The target is a protein-tyrosine-phosphatase from Bacillota.

Target sequence: MIKILFVCHGNICRSPMAEFVMKDLVQKAGLADQFYIASAATSTEEIWNGVGNPVYPPAKAELARHGIGCEGKRAVQLTRKDYEKFDYLIGMDSANIRNMHRMLGGDPEGKIFRLLSFAGFEEDISDPWYTGNFEVTYRDVDRGCHGLMEYLQTTGSEESRIPAGR

Starting nanobody, numbered sequentially along its chain: QWQLVESGGGLVQAGGSLRLSCTASGFSISTKVLGWYRQTAGNEREWVAFIFPNGGTVYADSVKGRFTISRDNAKNTVYLQMNSLKPEDTAVYYCAAEEYGRYLASWGQGTPVTVSS

Predicted structure:
Amino acid sequence: MIKILFVCHGNICRSPMAEFVMKDLVQKAGLADQFYIASAATSTEEIWNGVGNPVYPPAKAELARHGIGCEGKRAVQLTRKDYEKFDYLIGMDSANIRNMHRMLGGDPEGKIFRLLSFAGFEEDISDPWYTGNFEVTYRDVDRGCHGLMEYLQTTGSEESRIPAGR
Amino acid sequence: QWQLVESGGGLVQAGGSLRLSCTASGFSISTKVLGWYRQTAGNEREWVAFIFPNGGTVYADSVKGRFTISRDNAKNTVYLQMNSLKPEDTAVYYCAAEEYGRYLASWGQGTPVTVSS
Repeated sequence: MIKILFVCHGNICRSPMAEFVMKDLVQKAGLADQFYIASAATSTEEIWNGVGNPVYPPAKAELARHGIGCEGKRAVQLTRKDYEKFDYLIGMDSANIRNMHRMLGGDPEGKIFRLLSFAGFEEDISDPWYTGNFEVTYRDVDRGCHGLMEYLQTTGSEESRIPAGR
Repeated sequence: QWQLVESGGGLVQAGGSLRLSCTASGFSISTKVLGWYRQTAGNEREWVAFIFPNGGTVYADSVKGRFTISRDNAKNTVYLQMNSLKPEDTAVYYCAAEEYGRYLASWGQGTPVTVSS
């Protein structure tokens, strides 16, 4: 079983989009039983009295336009136990990466990645809470998740992204 | 104390237009996400439109192309221009403000809109 945690600042826009896009991809590939997929925040800002806020309404609407539901998802905070639990901890932007290193005490097993790197881009996914561009954010999340899926399907034979071939 | 006051609601015939206003006091709107919600009797409030700190806007599918959200930071006011109104747009309209990095949901008292068929 491959365990994936998507991480962003608040866990109400970008990382829930990634969680549910990736869940949809593995479901459509008939591989849902081989994956455990979740998402979390680097911040407690969307968590009040131990209860996280739901997916932000425009982000939920954007997922729904692509046939993807996110019912029941609430923001949760990343914890140190998550480092041991998950095989991949995947941030949306450089700030998420830096915050994960700080919160988790480093990355000795090399588990921390930025989502678009799996699609071959050294780019951040913009926070739509500031930009208002939920369509662009979805597009970038979707590209990253497709790249991640391709990477994971080839990991058993050789390391992905190694220039010396397969 | 943060306060939001909605105005501009009323009775209008289908196909007509209204402009709602929401004036904030006690805080500056310039760094906030400002939004409009609406509520019909017996239902939960539903989002209508948001305007984000960088000026970006999003709309619910039911109003896209007909409604325009805007703001005037100097007047500390957010607007909802509602065109091509339908009876389905009949609701109490609420203004809301949110601050990133801190969950602060502030609601106005609402302004009723009735669209006659």

All structures and changes in binding described here are predicted rather than measured.

## Round 1: E99→K

Q: Does the nanobody with E99→K, in CDR3, retain less affinity for the target than the starting design?

A: No, it is predicted to hold more, and the substitution is kept. Binder E99 only grazes target W129, and lysine has no lasting partner, so direct contacts do not explain the gain. Elsewhere, binder F50, Y59 and E98 pick up contacts with target P57, R65 and W129, respectively. A few others disappear, including E98's hydrogen bond to target Y56.

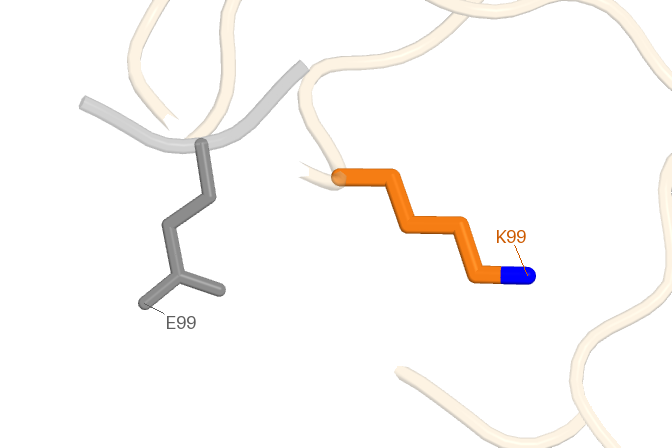
E99→K, with the old binder laid onto the new pose, the old side chain gray and the new one orange; target residues, otherwise blue, are too distant to appear. In every panel, a dashed line is a polar contact in that particular model; the discussion ignores those that don't recur across predictions.

## Round 2: Y100→I

Q: Could Y100→I, in CDR3, weaken the interaction?

A: Yes, the prediction is that it does, so tyrosine stays. Binder Y100 has no consistent contact, while isoleucine rests against target W48. Binder R102 gains contacts with target H9 and W129, but binder F52 separates from target Y56. Losing that aromatic packing may contribute.

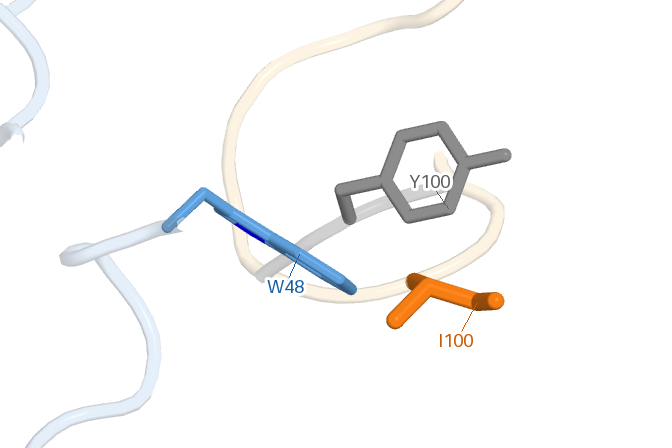
Y100→I beside target W48.

## Round 3: Y100→L

Q: Is it true that Y100→L would impair recognition of the target?

A: True, predicted recognition falls sharply, and Y100 is retained. Leucine also reaches target W48, where tyrosine has no stable partner. Both branched, nonpolar replacements gain this contact and still fare worse, and the contacts leave the size of this drop unexplained.

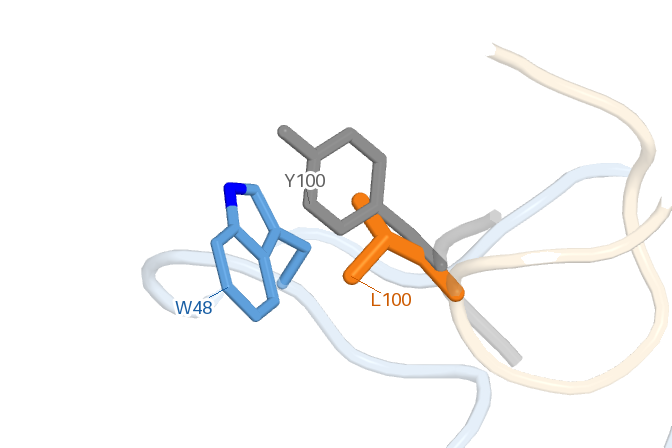
Y100→L beside target W48.

## Round 4: Y103→G

Q: Does Y103→G, in CDR3, leave less affinity than the best design so far?

A: Yes, far less is predicted, and the substitution is dropped. Binder Y103 lies against target I12, N53, P54, Y56 and P57. With glycine, the binder cannot be placed reliably. Removing the ring probably strips away a broad packing surface and may also loosen the loop.

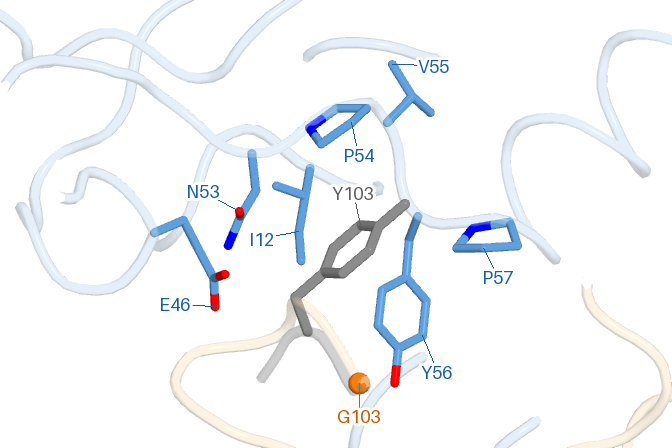
Y103→G laid onto the earlier design's pose, with target residues including I12, N53, P54, Y56 and P57.

## Round 5: E98→F

Q: Could E98→F, in CDR3, weaken the interaction?

A: Yes, it is expected to weaken it greatly, so E98 remains. Glutamate sits against target W129, whereas phenylalanine meets target Y56, and binder F50 loses touch with target P57. A bulky ring here may disturb how neighboring binder rings fit the same patch.

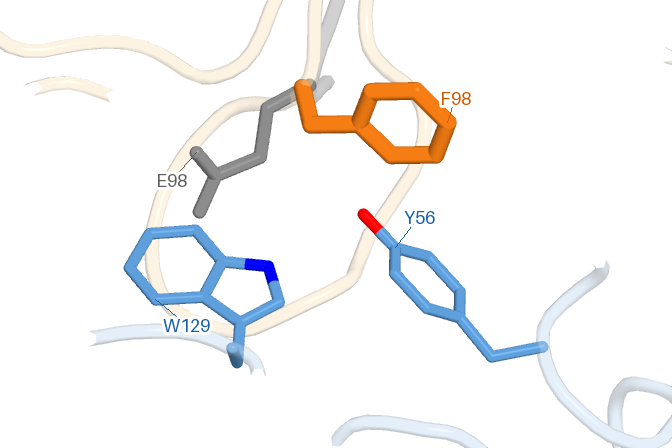
E98→F with target Y56 and W129.

## Round 6: F50→Y

Q: F50→Y, in CDR2, would impair recognition. True?

A: True, modelled recognition declines, and F50 stays. Phenylalanine covers target Y56, P57 and P58, but tyrosine keeps only P58. The binder gains contacts with target Y130 while losing hydrogen bonds to T131 and R65 and one contact with W129. The added hydroxyl may fit poorly against this largely nonpolar run of rings.

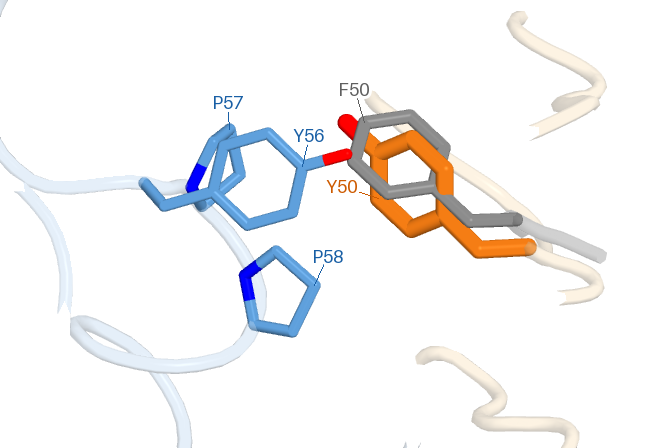
F50→Y with target Y56, P57 and P58.

## Round 7: F50→W

Q: Does the F50→W variant retain less affinity than the best design so far?

A: Yes, its computed affinity is much lower, and it is set aside. Where phenylalanine fits against target Y56, P57 and P58, tryptophan yields no dependable binding arrangement. Together with the tyrosine result, this suggests little room for anything larger than phenylalanine.

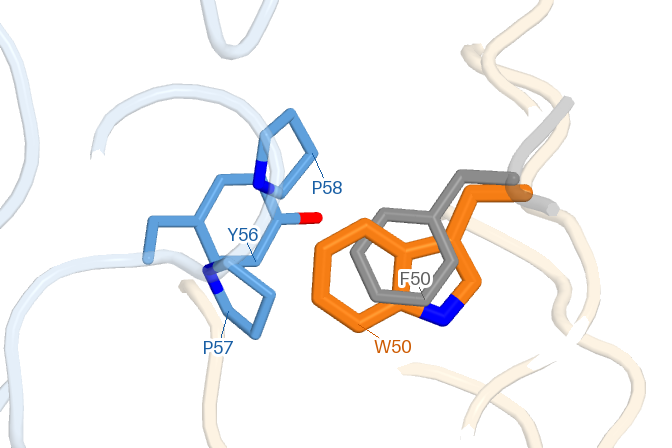
F50→W with target Y56, P57 and P58.

## Round 8: Y103→W

Q: Could Y103→W loosen the nanobody's hold on the target?

A: Yes, weaker binding is predicted, so Y103 is kept. Tryptophan preserves packing with target N53, P54, Y56 and P57 but misses I12, while binder N54 gains a contact with target T131. The larger ring seems to match this surface less closely than tyrosine does.

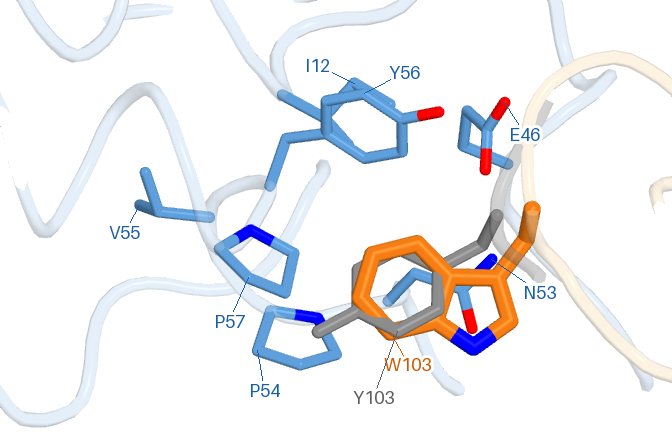
Y103→W among target residues including I12, N53, P54, Y56 and P57.

## Round 9: Y103→F

Q: Is it true that Y103→F would impair recognition?

A: True, recognition is expected to suffer, and tyrosine again stays. Phenylalanine lacks only the hydroxyl, yet it keeps just target Y56, losing I12, N53, P54 and P57. The hydroxyl may help seat the ring across this partly polar patch.

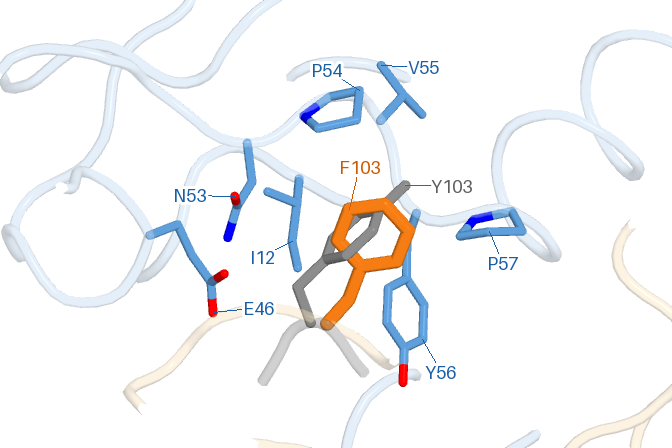
Y103→F among target residues including I12, N53, P54, Y56 and P57.

## Round 10: F52→Y

Q: Does F52→Y, in CDR2, leave less affinity than the best design so far?

A: Yes, predicted affinity drops steeply, so F52 remains. Phenylalanine nestles among target Y56, W129, G132 and F134. Tyrosine adds a hydrogen bond to Y56 but loses F134, and binder Y103 comes away from target Y56 and P57. Accommodating the hydroxyl may shift the binder, at a cost that new framework contacts with target A61 and E135 do not repay.

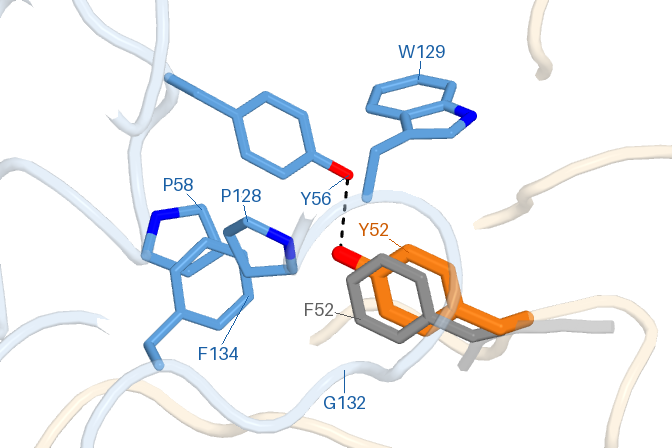
F52→Y with target Y56, P58, P128, W129, G132 and F134.

## Round 11: Y103→R

Q: Could Y103→R weaken the interaction?

A: Yes, the modelled interaction is weaker, and arginine is not adopted. It finds no lasting contact to replace tyrosine's packing with target I12, N53, P54, Y56 and P57. A flexible, charged chain is probably a poor substitute for a flat ring, even though binder E98 recovers its hydrogen bond to target Y56.

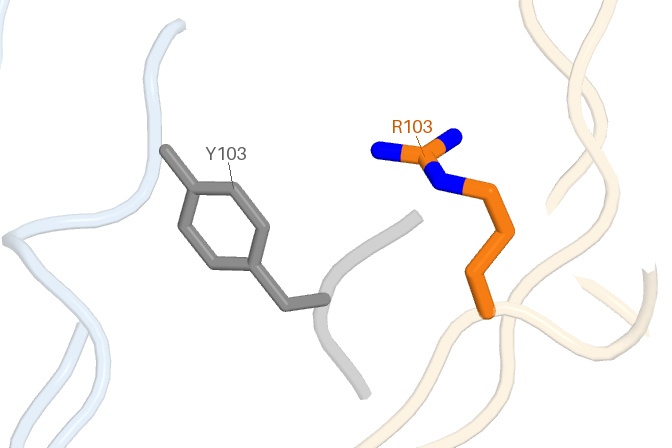
Y103→R, with the old binder laid onto the new pose and no target residue near enough to draw.

## Round 12: G56→N

Q: G56→N, in CDR2, would impair recognition. True?

A: Not true; recognition is predicted to improve, and N56 joins K99 in the best design so far. Glycine makes no consistent contact, whereas asparagine hydrogen-bonds to the backbone of target T131 and lies against G132. Its short amide appears well suited to this exposed backbone. The gain comes despite binder F50 losing target P57 and binder F52 losing target Y56.

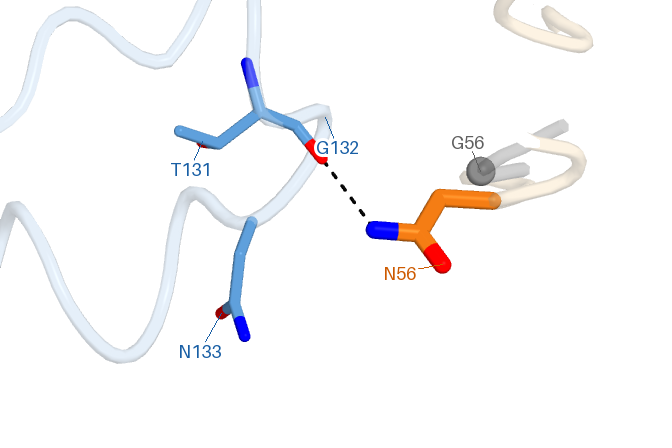
G56→N with target T131, G132 and N133.

## Round 13: Y103→R with N56

Q: With binder N56 in place, does Y103→R leave less affinity than the best design so far?

A: Yes, less is again predicted, and Y103 stays. Tyrosine now rests on target N53, P54, Y56 and P57 and hydrogen-bonds to the backbone of V55. Arginine trades all this for contact with target W48, reinforcing the inference that both ring and hydroxyl matter.

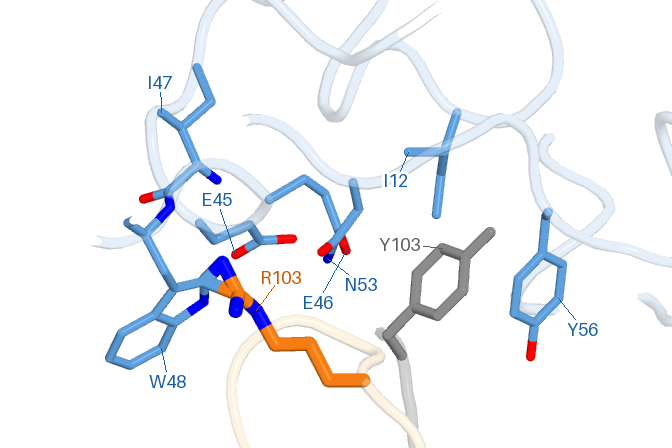
Y103→R among target residues including E45, E46, W48, N53 and Y56.

## Round 14: P53→V

Q: Could P53→V, in CDR2, weaken the interaction?

A: Unlikely; it is expected to strengthen it, and valine is carried forward. Neither residue touches the target consistently, but binder F50 regains target P57 and binder F52 regains target Y56. The effect looks indirect: releasing proline's backbone constraint may let the neighboring rings settle.

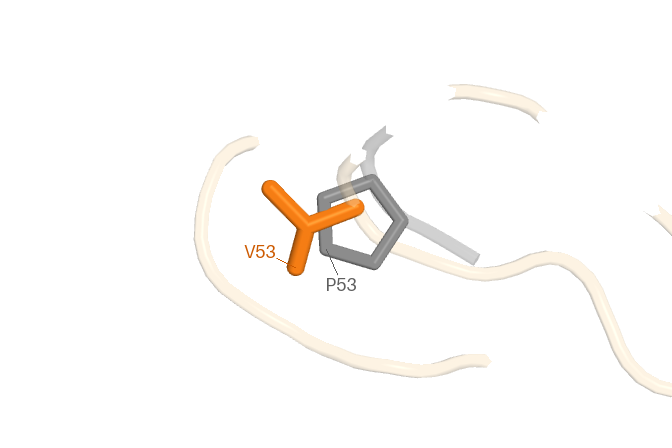
P53→V, with no target residue close enough to show.

## Round 15: N54→R

Q: Is it true that N54→R, in CDR2, would impair recognition?

A: True, computed recognition worsens, so N54 is retained. Asparagine hydrogen-bonds to the backbone of target T131, while arginine merely brushes target Y130. The longer side chain probably cannot reproduce that close-range bond.

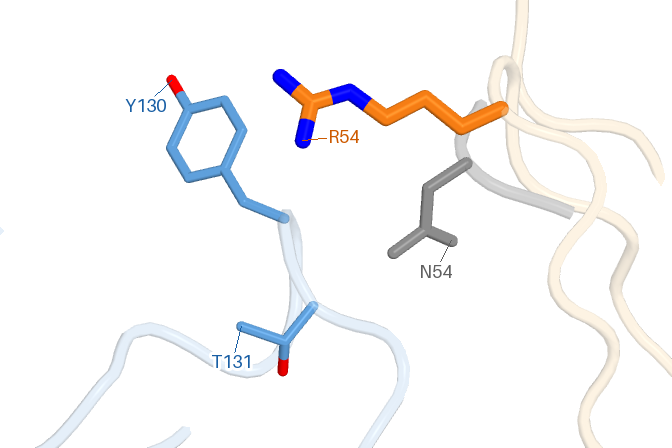
N54→R with target Y130 and T131.

## The resulting design

The best design overall combines P53→V, G56→N and E99→K. It is predicted to bind far better than the starting nanobody, through a confidently modelled interface.

Final sequence: QWQLVESGGGLVQAGGSLRLSCTASGFSISTKVLGWYRQTAGNEREWVAFIFVNGNTVYADSVKGRFTISRDNAKNTVYLQMNSLKPEDTAVYYCAAEKYGRYLASWGQGTPVTVSS

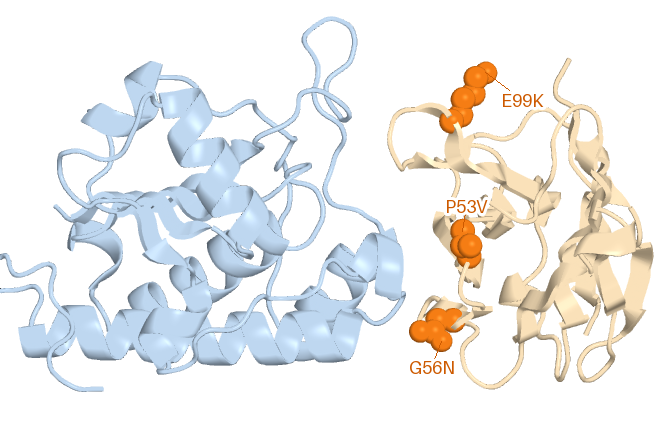
The whole final complex, with the target pale blue, the binder pale orange and the side chains that differ from the start as orange spheres.

Q: What does this target want from a binder?

A: The predictions favor closely fitted aromatic rings around target Y56. Binder F50 covers target Y56, P57 and P58, binder F52 spans target Y56, W129, G132 and F134, and binder Y103 lies along target N53, P54, Y56 and P57. Among the residues tried, phenylalanine suits positions 50 and 52, and tyrosine suits 103. Beside this core, short amides at binder positions 54 and 56 hydrogen-bond to the backbone of target T131.

Binder V33, W47 and V58 add nonpolar packing. Salt bridges join binder D61 to target R65, and binder R102 to target E45 and D127, though none of these supporting positions is tested by substitution. Away from direct contact, the predictions prefer valine to proline at binder position 53 and lysine to glutamate at 99.

They argue against enlarging the binder's F50, adding a hydroxyl to F52, replacing Y103 even with another aromatic residue, and placing phenylalanine at 98, isoleucine or leucine at 100, or arginine at 54. A new contact alone does not ensure better predicted binding, so each is best weighed against the packing it displaces.